Reading a nanobody interface with a DUF6876 protein

Our target is a bacterial DUF6876 domain-containing protein. Its site spans strands, helices and loops, offering aromatic side chains, polar groups and exposed backbone to our binder, a nanobody.

Target sequence: MSLFDLSTLTEFTGTERYYRISRRHLLTDGTKYLAEQAQCFWMMDAIASHLMEIGTADWFVVVKTMVKNAAAVMVYEDGNGHEHARQEIPYTDFPLAEITLYACWDGEHWVIMLPSEY

Starting nanobody: EVQLVESGGGVVQPGRSLRLSCAASQFILSYFRMHWVRQAPGKGLEWIGNIDYYGQTDYNPSLKSLVTISRDDSTNTLYLQMNSLRAEDTAIYYCARRFSRFRPGEFDYWGKGTLVTVSS

Predicted complex (target, then binder):
């Protein structure tokens, strides 16, 4: 069963709740939905780990995941395309060819969200 | 430093169309929800609309049939197309970048504006 697609994600235009995945990392309604439907909590955990290394001086991080031939690369950028980090993933069954997520520091937590929720 | 520079304003006759541009530098325009707002003489700010990462637009209902927001990612430029201009469209037009939903103040960067005067 594959009812999940990108058009469903764009319907999340804000969030009513936040969902804790670590001390300083939260998901939105949209990224909680994504993590459940695409079984990609591993991706959220990977993002959280890299955000810890990047630090909070840059309050806006763009995370691009690109999947090709069942392998993926996750690229972490600032808002001007400067790369902070990248991680190669030798195998994934993530169902989309690509996805972009944002991470925003609110002064206390990183909130991992869909671009449509920003 | 982040900059937004509007252009394309001027004096235009009623009934005509006009396209405004907003050139962005030091950030990737498409990563942010970008807005157009205007301020008529002696009035408050009026929101026109926005465009998000996916290219989805949302408009002030009172202006929806008269305006179109678009962007060109290769030139990092935001556009506002305005049609059937009337005297009440006389205003300074600004592009603005959405700040995070988590902070006070909806916009963190503004252009200096471009003046549109609709006059016969």
């Amino acid at each position: 069963m594959s009812l999940f697609d990108l058009s469903t994600l764009t319907e999340f235009t804000g969030t009513e709740r936040y969902y804790r995945i670590s001390r300083r990392h939260l998901l939105t309604d949209g990224t909680k939905y994504l993590a459940e439907q695409a079984q990609c909590f591993w991706m959220m955990d990977a993002i959280a780990s890299h955000l810890m290394e990047i630090g909070t001086a840059d309050w806006f991080v763009v995370v691009k995941t690109m999947v090709k031939n069942a392998a993926a690369v996750m690229v972490y950028e600032d808002g001007n395309g400067h790369e902070h980090a990248r991680q190669e993933i030798p195998y994934t069954d993530f169902p989309l060819a690509e996805i972009t997520l944002y991470a925003c520091w609110d002064g206390e937590h990183w909130v991992i969200m869909l671009p449509s929720e920003y | 430093e982040v900059q937004l520079v509007e252009s394309g304003g001027g004096v235009v006759q009623p009934g005509r169309s006009l396209r405004l541009s907003c050139a962005a530098s030091q950030f990737i325009l498409s990563y942010f929800r970008m807005h157009w707002v205007r301020q008529a003489p002696g009035k408050g700010l009026e929101w026109i609309g926005n465009i998000d990462y996916y290219g989805q637009t949302d408009y002030n209902p009172s202006l929806k049939s008269l305006v179109t927001i678009s962007r060109d990612d290769s030139t990092n430029t935001l556009y506002l197309q305005m049609n059937s201009l009337r005297a009440e469209d006389t205003a300074i037009y600004y592009c603005a970048r959405r700040f995070s939903r988590f902070r006070p103040g909806e916009f963190d960067y503004w252009g200096k504006g471009t003046l549109v005067t609709v006059s016969s």

Every structure and outcome here is computed, and none is measured. Numbering runs sequentially along each chain, without an antibody scheme. Each round mutates the working design, meaning the best nanobody so far.

We begin in CDR2, where Tyr53 hydrogen-bonds to target Thr100 and rests against that residue and Pro115. Would the Tyr53Lys variant be predicted to bind more weakly than the start, or more strongly?

Result: Much more weakly, by prediction, so Tyr53 stays. The variant cannot be placed reliably on the target. A flexible, charged chain is probably a poor substitute for a ring that both packs and hydrogen-bonds.

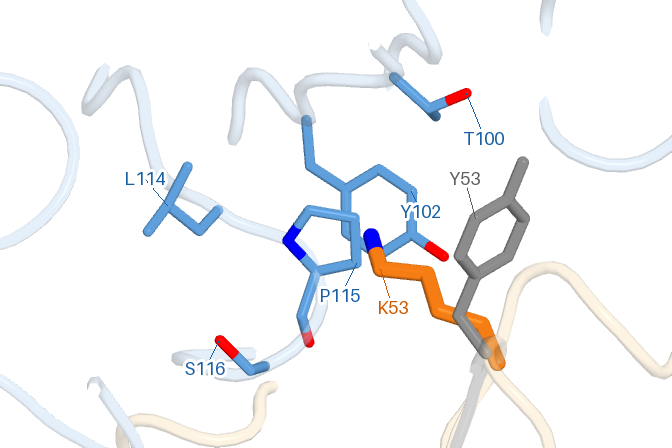
Tyr53Lys is overlaid on the earlier pose near target Thr100 and Pro115, with the old side chain gray, the new one orange and target residues blue. Dashes in these pictures mark polar contacts in a single prediction; a bond that most other predictions lack is treated as absent in the text.

In CDR1, Ile28 touches target Gly79 and Asn80, and Phe32 meets target Phe60, Gly79 and Tyr118. In CDR3, Phe102 lies against target Tyr18, Cys104, Asp106, Val111 and Met113. Do you think Ile28Gln, Phe32Lys and Phe102Ile together push predicted affinity up or down?

Result: Far down, with no dependable model of the complex. Lost hydrophobic packing is a plausible cause, but we cannot single out a mutation.

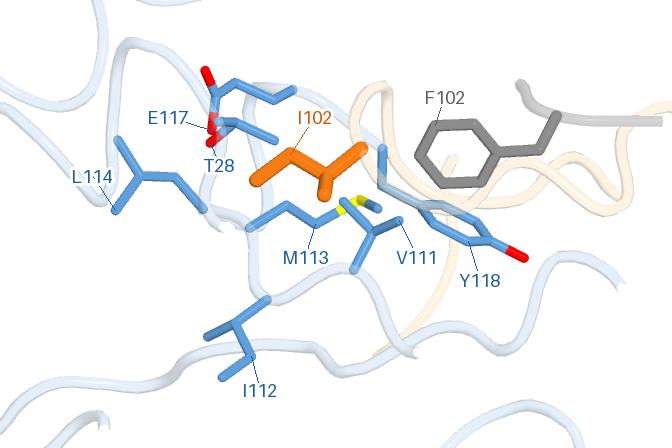
Phe102Ile is overlaid on the earlier pose near target Val111, Met113 and Tyr118.

Binder Tyr54 covers target Leu6, Thr10, Pro115 and Ser116. Phe99 grazes target Trp59 and Tyr118, while Arg101 touches target Tyr118 and hydrogen-bonds to the backbone of Thr13 and Glu117. What's the verdict on Tyr54Leu, Phe99Tyr and Arg101Tyr combined?

Result: Unfavorable, with weaker predicted binding. The new contacts are uncertain, and any of the mutations could be responsible.

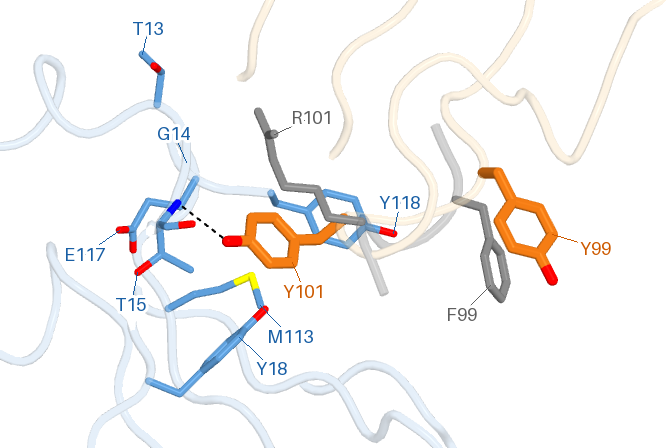
Arg101Tyr and Phe99Tyr appear with target Thr13, Glu117 and Tyr118.

Now take Tyr54Lys alone, replacing the ring beside target Leu6 and Pro115. Should we expect weaker or stronger binding?

Result: Weaker, the prediction says. Where the lysine would sit is unclear, but its charge probably suits these nonpolar neighbors less well than a ring does.

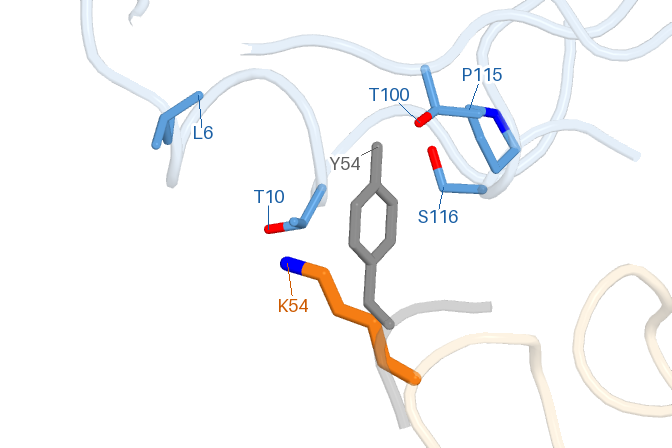
Tyr54Lys is shown with target Leu6, Thr10 and Pro115.

Tyr54Thr offers the same patch a small, uncharged side chain that still carries a hydroxyl. Which way does that move affinity?

Result: Down, as modelled, and again without a reliable placement. Since a neutral replacement also loses, the reach and flat surface of tyrosine may be what matters.

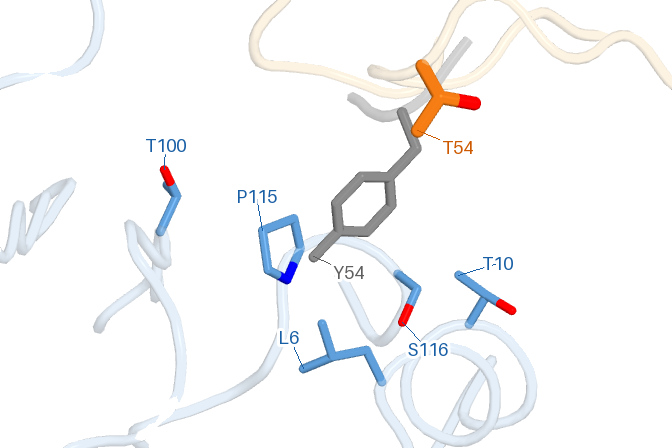
Tyr54Thr is shown with target Leu6, Pro115 and Ser116.

Phe99Tyr, by itself, adds a hydroxyl to the CDR3 ring that skims target Trp59 and Tyr118. What's your verdict?

Result: Indifferent, with no real change in predicted binding, so Phe99 remains. The tyrosine makes no lasting contact with the target, which suggests that its hydroxyl has no partner there.

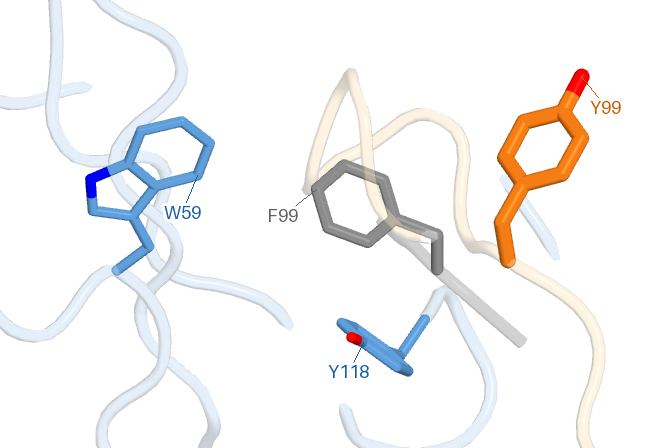
Phe99Tyr appears with target Trp59 and Tyr118.

The backbone of binder Phe27 hydrogen-bonds to target Asn80, Phe99 sits at the fringe, and Phe102 covers the patch around target Val111. Would Phe27Thr, Phe99Met and Phe102Tyr together weaken or strengthen binding?

Result: Predicted binding weakens greatly, and no trustworthy arrangement emerges. The Phe27 ring might help shape CDR1, but this round cannot separate that from the CDR3 changes.

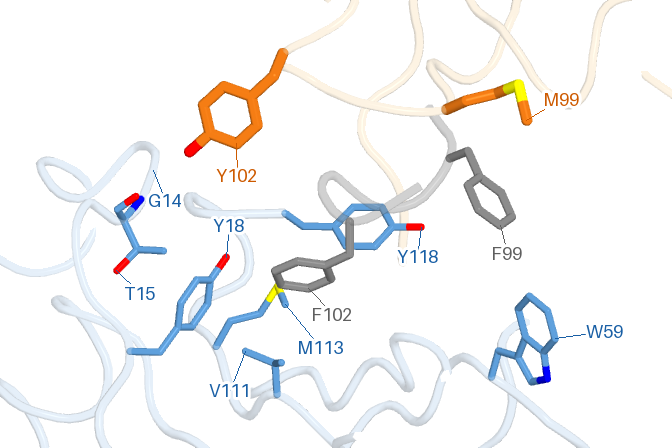
Phe102Tyr and Phe99Met are overlaid on the earlier pose near target Tyr18, Trp59 and Met113.

Consider Ile28Ser, Tyr54Asn and Phe99Ile, which shrink the side chains beside target Asn80, Pro115 and Trp59, respectively. In your opinion, does affinity rise or fall?

Result: It is predicted to fall steeply. We have no firm contacts to inspect, though small polar residues at 28 and 54 plausibly give up packing in both CDR1 and CDR2.

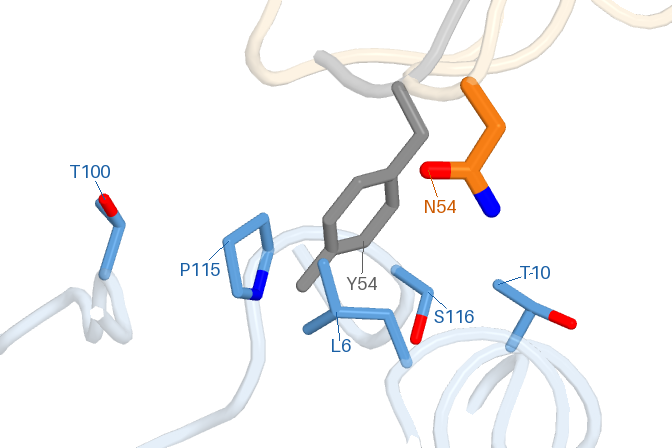
Tyr54Asn is shown with target Leu6, Thr10 and Pro115.

Binder Arg103 leans on target Trp59, while Ile28 still meets the target's Gly79 loop and Tyr54 its Leu6 patch. How would you judge Ile28Thr, Tyr54Asp and Arg103Lys together?

Result: Very unfavorable for predicted binding, so the start remains our working design. The geometry is unresolved. Placing aspartate against nonpolar groups may be costly, but its share of the loss is unknown.

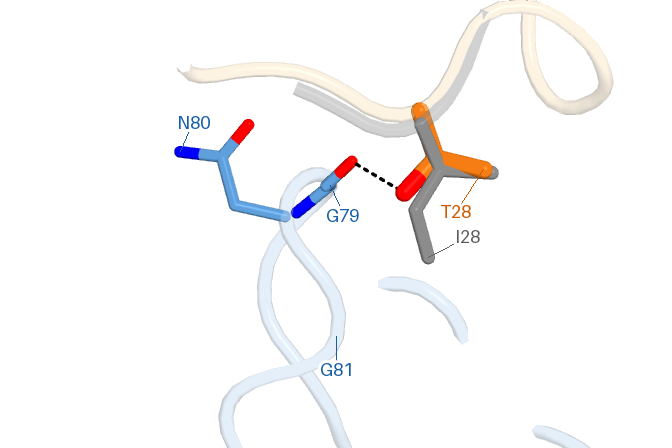
Ile28Thr appears with target Gly79, Asn80 and Gly81.

Arg101Pro puts a compact ring in place of the side chain that touches target Tyr118 and hydrogen-bonds to the backbone of Thr13 and Glu117. Would this variant bind more weakly or more strongly?

Result: More strongly, by prediction, and it becomes the working design. Pro101 nestles against target Cys104, Met113 and Tyr118. Binder Tyr31 also reaches target Phe60, while Phe102 leaves target Tyr18. Nonpolar packing and a stiffer loop seem to outweigh the lost hydrogen bonds.

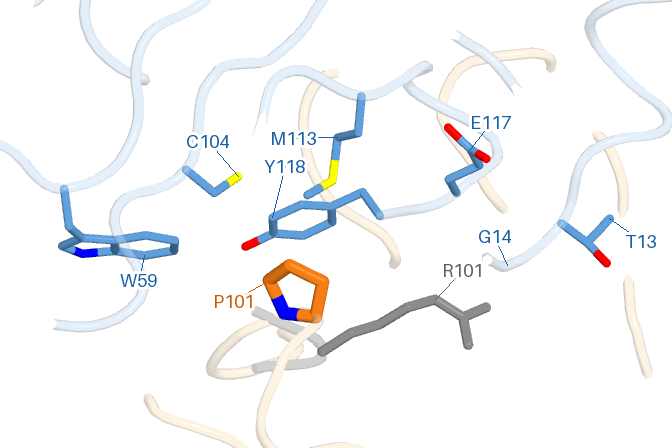
Arg101Pro is shown with target Thr13, Cys104, Met113 and Tyr118.

With Pro101 in place, Phe99Arg puts a charge where the ring brushes target Trp59 and Tyr118. Does that send affinity up or down?

Result: Up, as computed, and Arg99 is carried forward. It only grazes target Tyr118, so its own contacts do not explain the gain. Elsewhere, Ile28 reaches target Gly81 and Gln56 hydrogen-bonds to target Thr10, while binder Tyr31 and Pro101 shed some packing. Perhaps arginine suits a position that faces water.

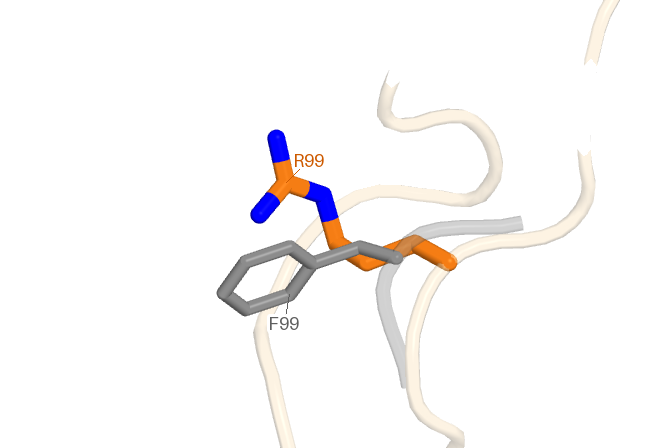
Phe99Arg is shown with no target residue near enough to draw.

Next door, binder Ser100 rests against target Trp59. What's the binding verdict on Ser100Glu?

Result: Unfavorable, with much weaker predicted binding. Glutamate still touches Trp59, but Ile28 loses target Gly81 and Arg98 loses target Tyr118. A carboxylate may be hard to accommodate beside aromatic residues on an already acidic target.

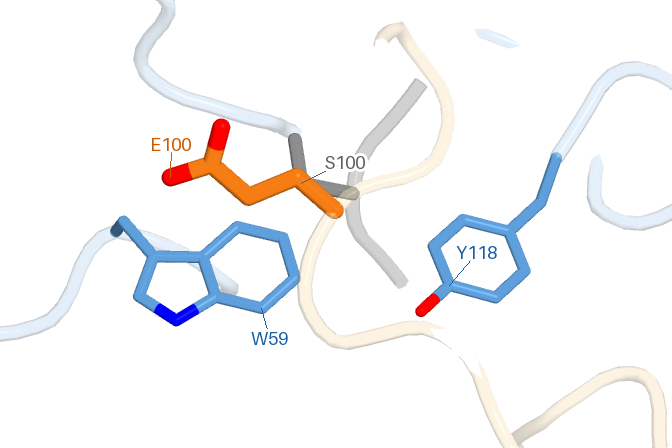
Ser100Glu appears with target Trp59 and Tyr118.

Binder Ile28 now lies against target Asn80 and Gly81, with a backbone-to-backbone hydrogen bond to Gly79. Would Ile28Thr alone loosen or tighten binding?

Result: Modelled binding loosens greatly. Threonine keeps that bond and adds another to the Gly79 backbone, yet loses the packing on Asn80 and Gly81, and some CDR3 contacts shift. The added bond apparently cannot repay the loss of isoleucine's nonpolar bulk.

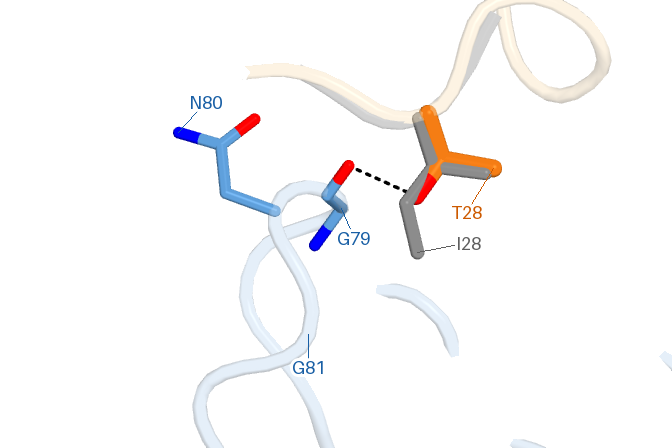
Ile28Thr is shown beside target Gly79, Asn80 and Gly81.

In CDR1, Ser30 makes only glancing contact with target Tyr102. What do you make of Ser30Ala?

Result: No real change in predicted binding, and we keep serine. Alanine makes the same faint contact, so the hydroxyl probably contributes little.

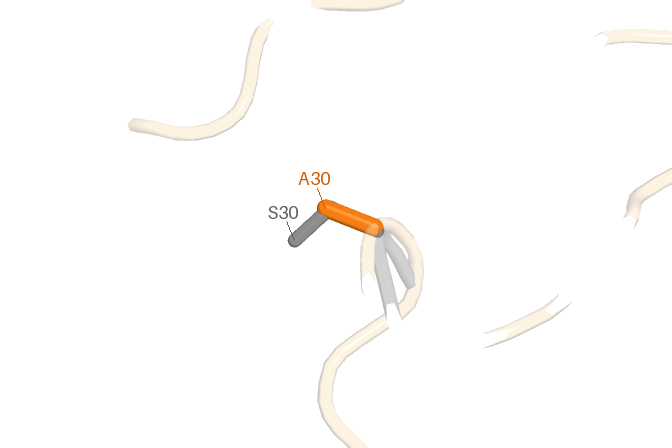
Ser30Ala is shown with no target residue close enough to include.

Binder Pro101 currently sits against target Tyr118. Would Pro101Ala, also small and nonpolar, bind more weakly or more strongly?

Result: Far more weakly, in the prediction. Alanine touches target Met113 and Tyr118, so local contact alone does not explain the drop. Contacts rearrange across all the CDRs, suggesting that proline's restraint on the backbone helps seat the nanobody.

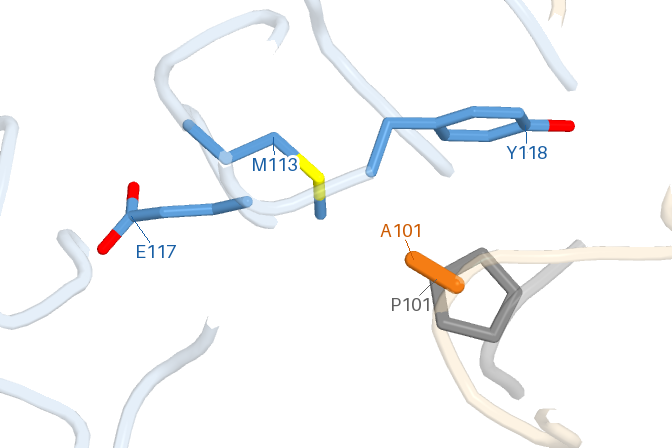
Pro101Ala appears with target Met113, Glu117 and Tyr118.

Binder Arg98 also lies against target Tyr118. Would you say Arg98Phe raises affinity or lowers it?

Result: It lowers predicted affinity. Phenylalanine keeps the contact, and binder Gln56 and Arg99 even gain hydrogen bonds, so the contacts leave this loss unexplained.

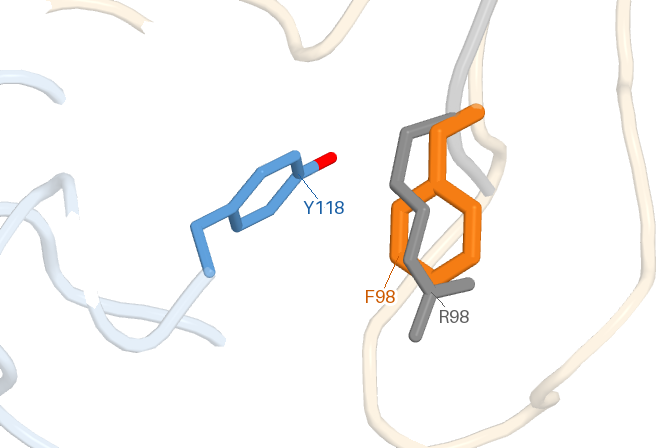
Arg98Phe is shown with target Tyr118.

Binder Tyr31 touches target Val62 and Gly79 and hydrogen-bonds to target Lys64 and Glu77, while its backbone bonds to target Tyr102. What's the verdict on Tyr31His?

Result: Strongly unfavorable for predicted binding, with no convincing placement. The shorter histidine probably cannot both fill the space and reach those charged partners.

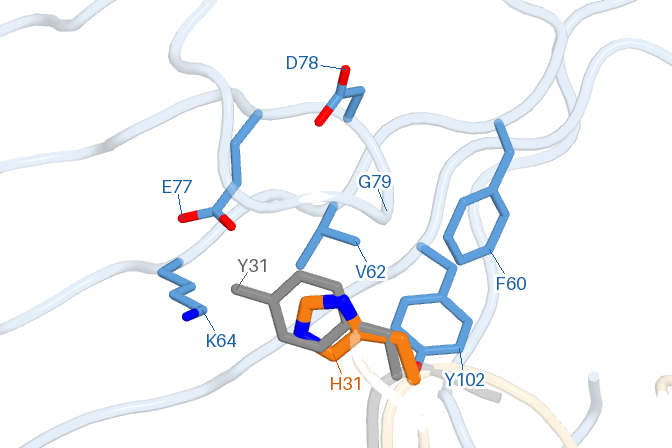
Tyr31His appears with target Val62, Lys64, Glu77 and Tyr102.

Binder Asp52 just reaches target Ser116, Ser100 meets target Trp59, and Phe102 covers the patch around target Val111 and Met113. Would Asp52Leu, Ser100Ile and Phe102Tyr together give weaker or stronger binding?

Result: Stronger, as predicted, and all three join the working design. Leu52 has no persistent target contact, and Ile100 meets target Phe60. Binder Tyr102 still covers its patch and hydrogen-bonds to target Tyr18. Pro101 regains target Cys104 and Met113, while binder Tyr54 loses some packing. A better CDR3 fit may explain the gain, but no mutation earns separate credit. Recall that Phe102Tyr also belongs to an earlier losing combination.

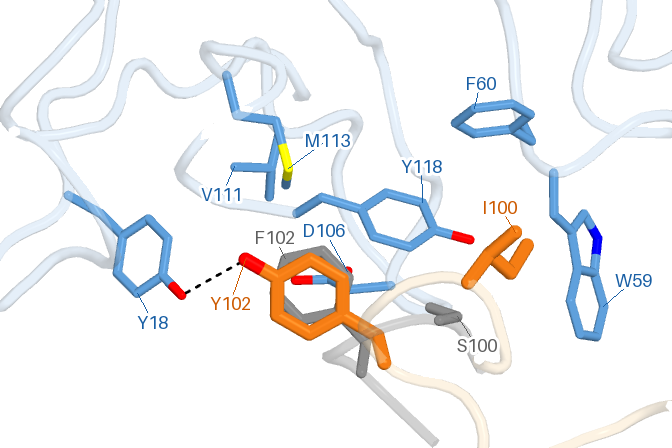
Phe102Tyr and Ser100Ile are shown with target Tyr18, Trp59, Phe60 and Met113.

In this new setting, Ile28 retains its backbone bond to target Gly79 and its contact with Asn80 and Gly81. Does Ile28Thr push affinity up or down here?

Result: Far down, by prediction, and this time the complex cannot be modelled with confidence. The preference for isoleucine seems to survive the changes in the other loops.

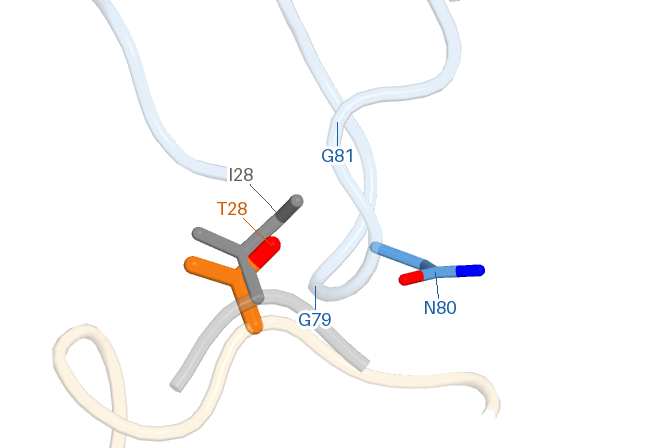
Ile28Thr is drawn with target Gly79, Asn80 and Gly81.

The best design overall carries Asp52Leu, Phe99Arg, Ser100Ile, Arg101Pro and Phe102Tyr. It is predicted to bind far better than the start, with a confidently modelled interface.

Final nanobody: EVQLVESGGGVVQPGRSLRLSCAASQFILSYFRMHWVRQAPGKGLEWIGNILYYGQTDYNPSLKSLVTISRDDSTNTLYLQMNSLRAEDTAIYYCARRRIPYRPGEFDYWGKGTLVTVSS

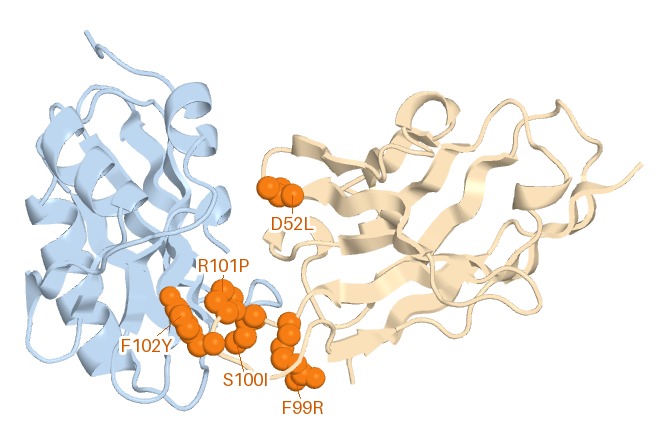
The whole final complex shows the target in pale blue, the binder in pale orange and the side chains that differ from the start as orange spheres.

So what does this target want from a binder? In CDR1, the predictions favor nonpolar isoleucine at 28 against the target's Gly79 loop, and tyrosine at 31 to cover target Val62 and reach Glu77. In CDR2, they favor tyrosines at 53 and 54 around target Thr100, Pro115 and Leu6. Binder Phe27, Phe32, Arg33, Gln56 and Arg103 also make contact, though none is tested alone.

In CDR3, the predictions favor arginine over phenylalanine at 98 and 99, and rigid proline at 101 against target Cys104, Met113 and Tyr118. Isoleucine at 100, beside target Phe60, and tyrosine at 102, bonded to target Tyr18, are supported only as a set with Leu52.

They argue against lysine at 53 or 54, glutamate at 100, and smaller substitutes at 28, 31, 54 and 101. At 28 in particular, they favor keeping the packing over trading it for an extra hydrogen bond.